# Shaping a nanobody against an Nlp family regulator

The target is an Nlp family transcriptional regulator from Rhodobacterales, possibly a single domain of it: MTKDAISWHPADVRAAVSKAGSTLAKIAEDAGLHVSTAQQALKRPCYAGEQAIAQFLGVPAHHIWPGRYDSAGLPKHPRIRKQLNADNSAVECQKEMAA

The starting nanobody, numbered sequentially along its chain, is: EVQLVESGGGLVQAGDSLRLSCTASGRTSSIASMAWFRQAPGKEREFVSVIYLRVGDTDYADSVRGRFSISADSAKNTVYLQMNSLKPEDTAVYYCAVAPKDKLPDSSRAGVYVHWGQGTQVTVSS

A model of the two together, with the target as the first chain:
């Protein structure tokens, strides 16, 4: 399987969610997450937000954000992998850099 | 439950085209993706193509990219595989499969698919 390493544009994600009849805020709330979590996933690695969007859209998260996942479909970000290996149910959005 | 019916297989010459169809019936509302796999004699079942039904995104195995095209007609719960420029190595039984939303981490793997068709034979002679 050939993979394109280009993530969906954030506008394309928002459009897909809107066309499917929802919002990023509602996706986050329905998943039991803070209301901003899915929106934050558009800006930076955020496993919980990414999974919520992907499940809503019916597309694997690594198809939307191929650069955030390895070839086995596991997240690349070291902090996220450490949290998942520790069986931590609270995987937070990762701050890529301070403003 | 979901029932899948494949059709369109046959015997063709190298370079020919075929179009496979797979129609889903029953409890189809939970289906997130539909895929084609194939199995040649003595080989493991291999991924061919997938379509993610809600957004229409597609993916293909490298061996068929550029020659095969997957599409869907959601009004008919039907997925098509257009197979162009067929080669003898494309000879296999082609299976249609469906996966629900909770099986989406890697839709190229056979283990995520919960319902399978009976298969349709495609034979490409040189």
């Amino acid at each position: 399987m050939t993979k394109d390493a280009i993530s969906w544009h954030p506008a394309d994600v928002r459009a897909a969610v809107s066309k499917a009849g929802s919002t990023l805020a509602k996706i986050a709330e329905d998943a039991g997450l803070h209301v901003s979590t899915a929106q934050q996933a558009l800006k930076r690695p955020c496993y919980a937000g990414e999974q919520a969007i992907a499940q809503f859209l019916g597309v694997p998260a690594h198809h939307i954000w191929p650069g955030r996942y390895d070839s086995a479909g596991l997240p690349k970000h070291p902090r996220i992998r450490k949290q998942l290996n520790a069986d931590n149910s609270a995987v937070e959005c990762q701050k890529e850099m301070a403003a | 439950e979901v029932q899948l019916v494949e059709s369109g297989g046959g015997l063709v010459q190298a370079g020919d085209s075929l179009r496979l169809s797979c129609t889903a019936s029953g409890r189809t509302s939970s289906i997130a993706s539909m895929a084609w796999f194939r199995q040649a004699p003595g080989k493991e079942r291999e991924f061919v193509s997938v379509i993610y039904l809600r957004v229409g995104d597609t993916d293909y195995a490298d061996s068929v990219r550029g020659r095969f095209s997957i599409s869907a007609d959601s009004a008919k719960n039907t997925v098509y595989l257009q197979m162009n420029s067929l080669k003898p190595e494309d000879t296999a039984v082609y299976y249609c499969a469906v996966a629900p939303k909770d099986k989406l981490p890697d839709s190229s793997r056979a283990g995520v698919y919960v319902h399978w068709g009976q298969g349709t034979q495609v034979t490409v002679s040189s």

All structures and changes in binding described here are computed predictions, and none has been checked by experiment.

1. What do isoleucine in place of the nanobody's Tyr52 and serine in place of its Lys101 do? Together they are predicted to destabilize the complex. In the starting design, our first baseline, Tyr52 in CDR2 rests against the target's Val59, Pro60 and His63, while Lys101 in CDR3 only grazes target Gln55. Losing the broad aromatic ring is a plausible cause, but the variant cannot be placed reliably on the target.

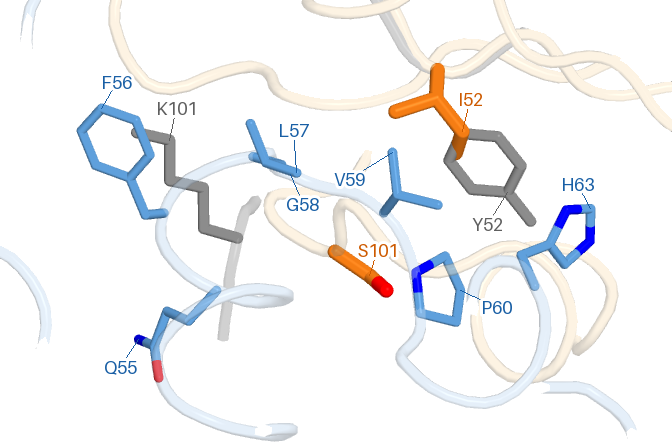
Isoleucine at 52 and serine at 101, overlaid on the earlier pose near target Gln55, Val59, Pro60 and His63, with old side chains gray, new ones orange and target residues blue. The close-ups each come from a single predicted structure, whose polar contacts are dashed; a bond that most other predictions lack is treated as absent in the text.

2. How about tyrosine in place of Arg54, arginine in place of Asp57, glutamate in place of Asp102 and phenylalanine in place of Leu104? Predicted binding is reduced, and the binding geometry becomes uncertain. In the baseline, Asp57 hydrogen-bonds to target His63, and Arg54 to the backbone of target Phe56. Reversing the charge at 57 or crowding the interface with rings could hurt, though no substitution can be singled out.

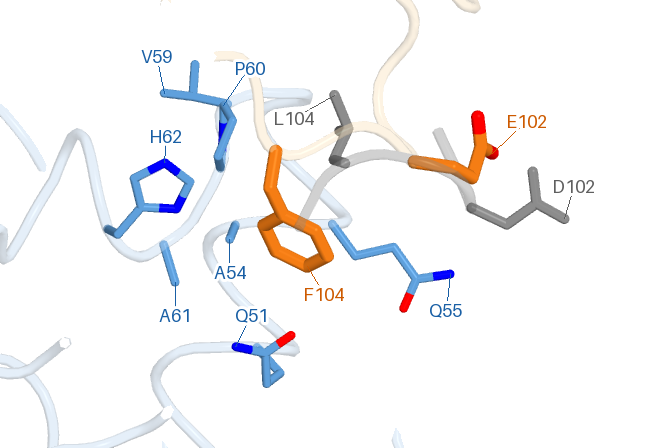
Phenylalanine at 104 and glutamate at 102, with target Gln55, Val59 and Pro60.

3. What happens with glycine in place of Val55 and isoleucine in place of Leu104? This variant is expected to be a weaker binder. Val55 sits against the target's hydrophobic Trp8, Leu57 and Val59, and Leu104 against target Gly58, Val59 and Pro60. Glycine has no side chain to cover that patch, which may matter, although the model settles on no clear arrangement.

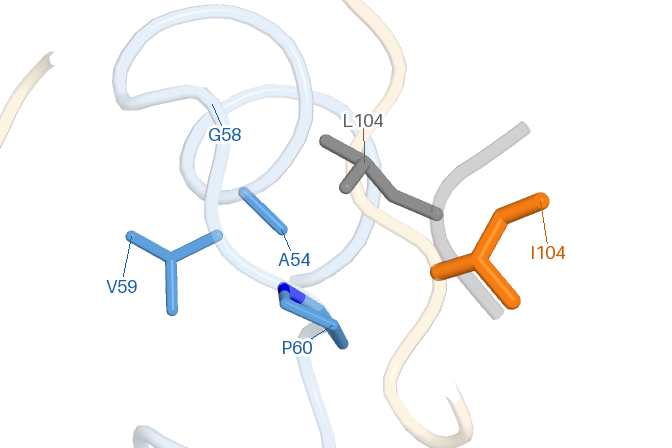
Isoleucine at 104, overlaid on the earlier pose beside target Gly58, Val59 and Pro60.

4. What about glutamate in place of Asp59 and threonine in place of Asp106? Predicted binding is improved, and this becomes the baseline. Asp59 in CDR2 only brushes target His63, whereas Glu59 lies against it and forms a hydrogen bond, perhaps thanks to its longer reach. Thr106 has no lasting contact, and framework Arg65 lets go of target Thr2. The new bond is an appealing explanation, but the substitutions are not tested separately.

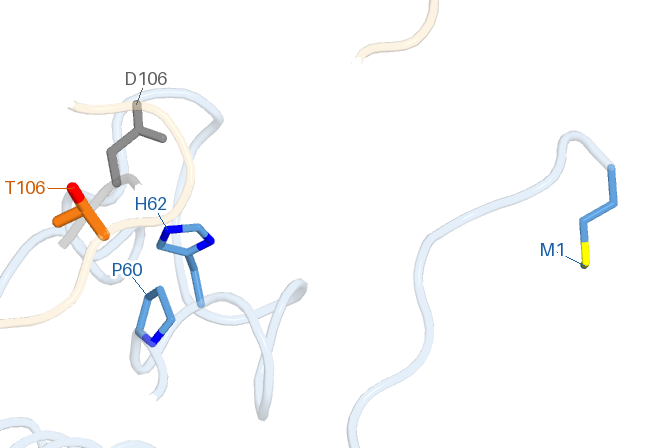
Threonine in place of Asp106, with target Met1, Pro60 and His62.

5. What does asparagine in place of Asp57 do alone? It is predicted to destabilize the complex, so the baseline stands. Asp57 touches and hydrogen-bonds to target His63. Asparagine is similar in shape but uncharged, which might weaken that pairing in this setting; its actual contacts cannot be modelled with confidence.

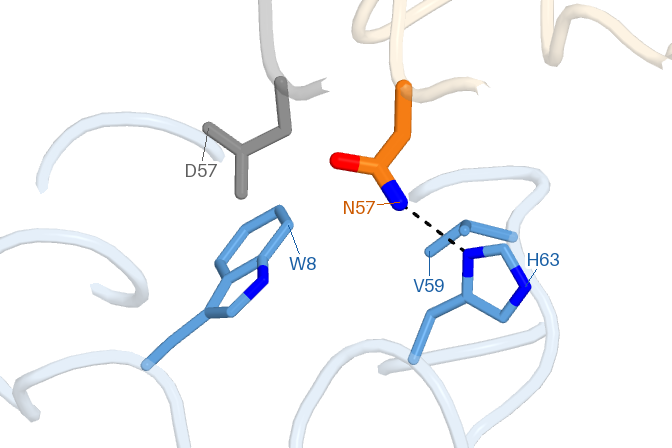
Asparagine in place of Asp57, with target Trp8, Val59 and His63.

6. And methionine in place of Arg54? The variant is expected to be a stronger binder and is carried forward. Arg54 in CDR2 lies against the target's helical Ala20, Phe56 and Leu57, with a hydrogen bond to the Phe56 backbone. Met54 keeps only the Leu57 contact. Contacts alone do not explain the gain, but a flexible, uncharged side chain may suit this greasy surface better than a charge that must shed water.

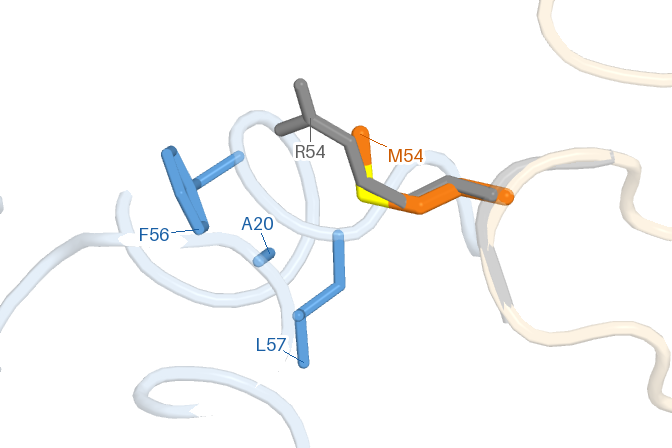
Methionine in place of Arg54, with target Ala20, Phe56 and Leu57.

7. What if glutamine in place of Ala32 accompanies asparagine in place of Asp57? The pair is predicted to stabilize the complex, and both are kept. Gln32 in CDR1 settles against target Gly58, which alanine hardly reached, and Asn57 retains the His63 hydrogen bond while also meeting target Val59. The nanobody shifts: Lys103's backbone bonds to target Gln55, and Leu104 leaves target Gly58 and Val59. Since asparagine alone fared worse, its effect seems to depend on its surroundings, which now include Gln32 and Met54.

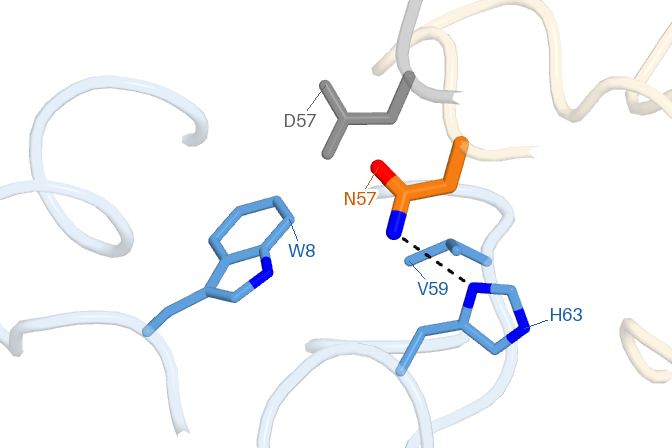
Asparagine in place of Asp57, beside target Trp8, Val59 and His63.

8. What comes of glutamine in place of Tyr52 and asparagine in place of Leu104? Predicted binding is greatly reduced, with no dependable placement on the target. Leu104 now only skims target Gln55, while Tyr52 still covers target Val59, Pro60 and His63. Trading that ring for a polar amide is therefore the likelier cause.

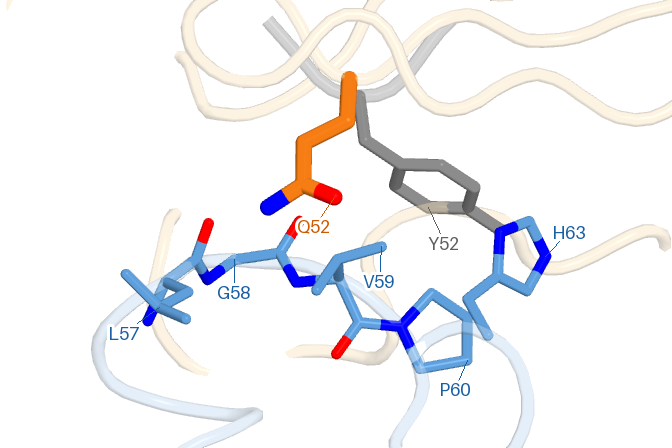
Glutamine in place of Tyr52, overlaid on the earlier pose near target Val59, Pro60 and His63.

9. How do proline in place of Tyr52 and aspartate in place of Leu104 fare? The variant is expected to be a much weaker binder, and its position is unresolved. Proline probably cannot span the surface that tyrosine covers, and it also constrains the CDR2 backbone. The new charge at 104 could contribute too.

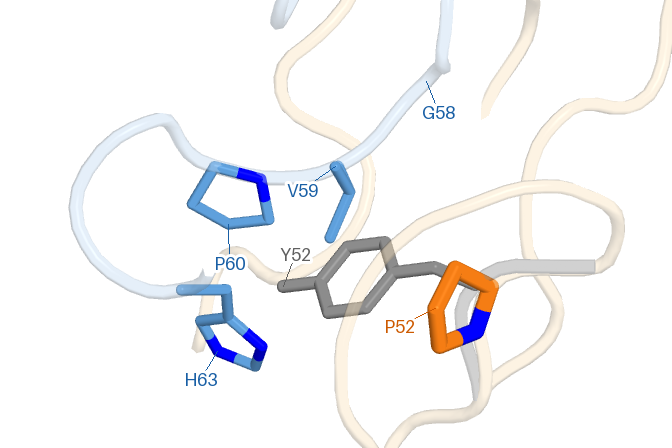
Proline in place of Tyr52, overlaid on the earlier pose near target Val59, Pro60 and His63.

10. What about lysine in place of Gln32 and asparagine in place of Thr58? These are predicted to destabilize the complex. Lys32 still meets target Gly58 and adds a hydrogen bond to the target's Gln55 backbone, while nanobody position 58 remains peripheral. However, Pro105 in CDR3 loses its packing against target Gln55, Gly58 and Val59, which may outweigh the new bond.

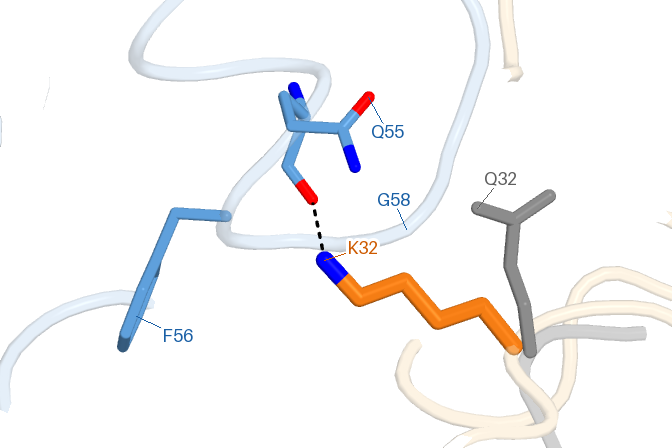
Lysine in place of Gln32, with target Gln55, Phe56 and Gly58.

11. What follows from tyrosine in place of Asp102 and serine in place of Thr106? Predicted binding is sharply reduced, and no trustworthy arrangement emerges. The original residues only brush target Gln55 and Pro60, respectively, so direct contacts do not account for this. The substitutions may disturb the shape of CDR3.

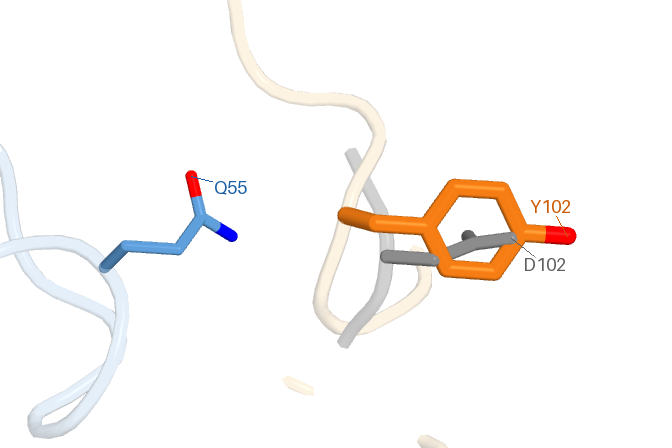
Tyrosine in place of Asp102, overlaid on the earlier pose near target Gln55.

12. What happens on returning to aspartate in place of both Asn57 and Glu59? A weaker binder is expected, so the baseline keeps asparagine and glutamate. Both aspartates still hydrogen-bond to target His63, but Asp57 lacks asparagine's packing against it, and Val55 moves from target Val59 to Leu57. The fit around the histidine may matter beyond the bonds themselves.

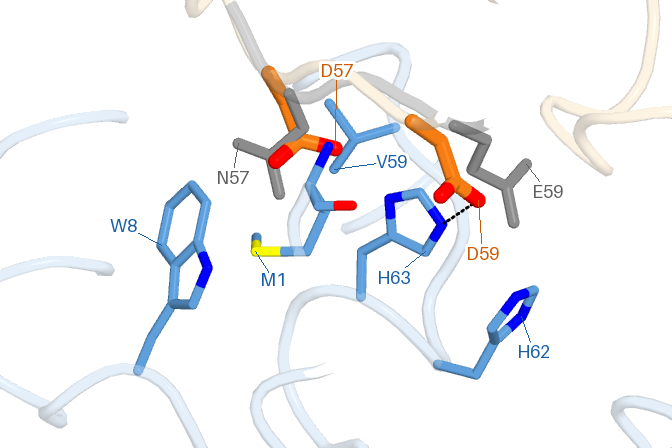
Aspartates at 57 and 59, with target Trp8, Val59, His62 and His63.

13. What do glutamine in place of Lys103 and leucine in place of Ala110 do? They are predicted to stabilize the complex and join the baseline. Gln103 preserves the hydrogen bond to target Gln55, which uses the nanobody's backbone, and position 110 has no persistent contact before or after. Val55 regains target Leu57, but the substituted residues' own contacts offer no explanation.

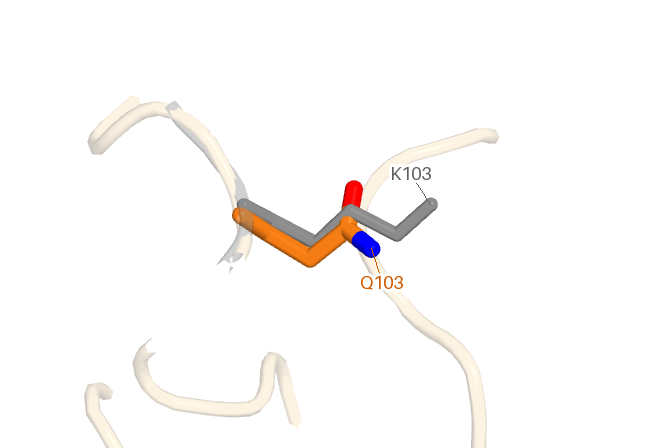
Glutamine in place of Lys103, with no target residue close enough to draw.

14. How about phenylalanine in place of Tyr52, aspartate in place of Asn57, isoleucine in place of Leu104 and lysine in place of Thr106? Predicted binding is much reduced, leaving the geometry in doubt. Phenylalanine keeps the ring that lies along target Gly58, Val59, Pro60 and His63 but drops the hydroxyl, and lysine brings a charge near target Pro60. With so many simultaneous substitutions, we cannot conclude that the hydroxyl is essential.

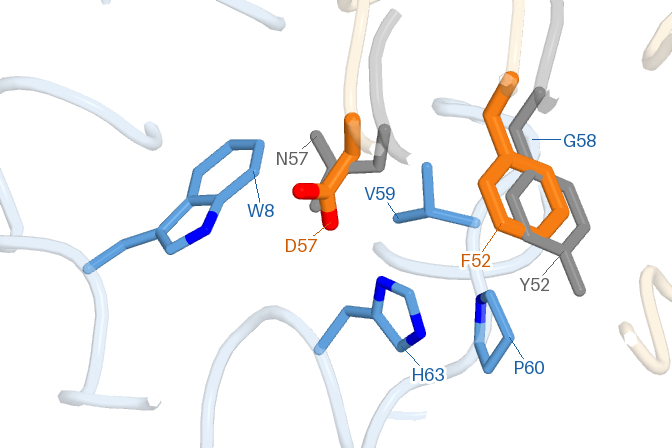
Phenylalanine at 52 and aspartate at 57, with target Trp8, Val59, Pro60 and His63.

15. And tyrosine in place of both Asp102 and Pro105? This is predicted to destabilize the complex severely, and the model finds no convincing placement. Pro105 nestles against target Gln55, Gly58, Val59 and Pro60, where a bulkier, less constrained residue may fit poorly. Tyrosine at 102 also appeared in variant 11, however, and could be responsible.

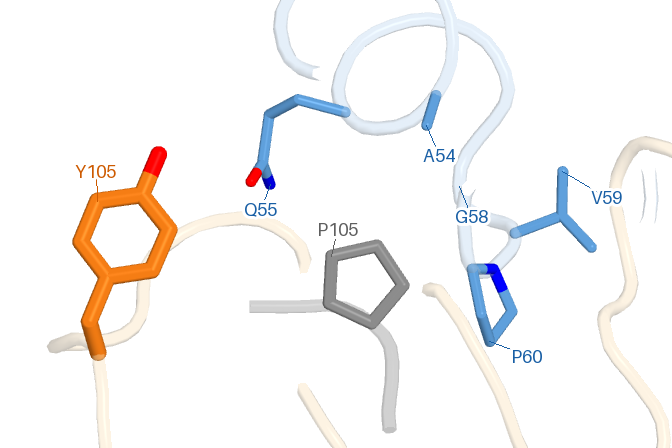
Tyrosine in place of Pro105, overlaid on the earlier pose near target Gln55, Gly58, Val59 and Pro60.

16. What about proline in place of Leu104, isoleucine in place of Ser108, glycine in place of Tyr113 and leucine in place of Val114? Predicted binding is improved, and all are kept. Pro104 only grazes target Gln55, and the others make no sustained contact. Elsewhere, Asn57 packs against target His63 and Thr106 against target Pro60, while Glu59 loses a hydrogen bond to target His62. The benefit may come indirectly, through the shape of CDR3.

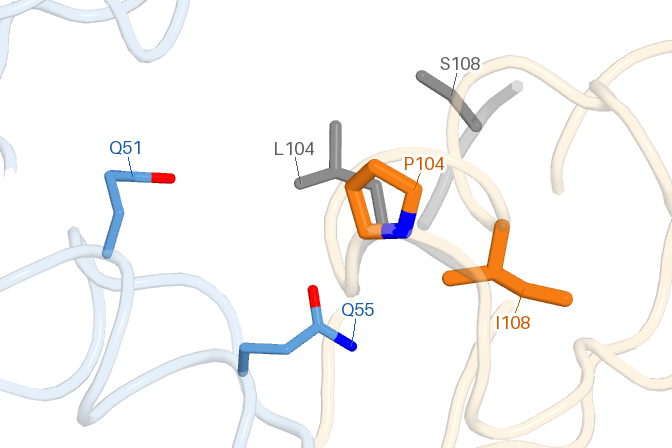
Proline at 104 and isoleucine at 108, with target Gln51 and Gln55.

Variant 16 is the best design overall, with a confidently modelled interface, and is expected to be a much stronger binder than the starting nanobody. Its sequence is: EVQLVESGGGLVQAGDSLRLSCTASGRTSSIQSMAWFRQAPGKEREFVSVIYLMVGNTEYADSVRGRFSISADSAKNTVYLQMNSLKPEDTAVYYCAVAPKDQPPTSIRLGVGLHWGQGTQVTVSS

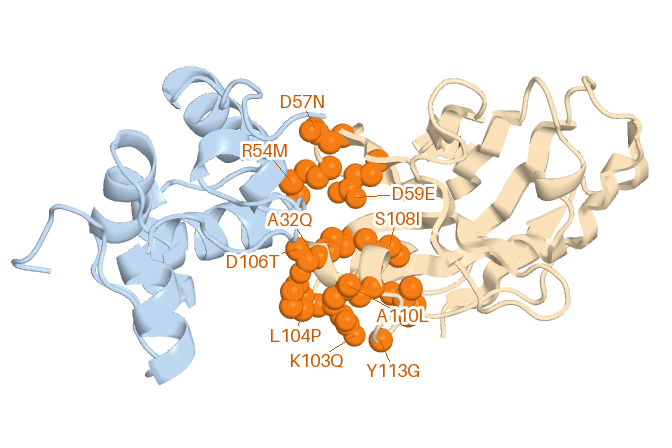
The final complex, with the target pale blue, the nanobody pale orange and side chains that differ from the start as orange spheres.

The predictions favor a binder that covers the target's Gln55 to His63 stretch, along with nearby Trp8 and Ala20. In CDR2, that means tyrosine at 52 over target Val59, Pro60 and His63, with hydrophobic methionine at 54 and valine at 55 around target Leu57. Target His63 takes hydrogen bonds from polar side chains, here Asn57 and Glu59, with asparagine favored only in the later setting that includes Gln32 against target Gly58. CDR3 supplies the compact Pro105, Thr106 against target Pro60, and backbone hydrogen bonds from 101 and 103 to target Gln55.

The predictions argue against replacing Tyr52, removing the side chain at 55, or putting tyrosine at 102 or 105, although each warning rests on combined substitutions. They also caution against adding a hydrogen bond at the expense of snug packing.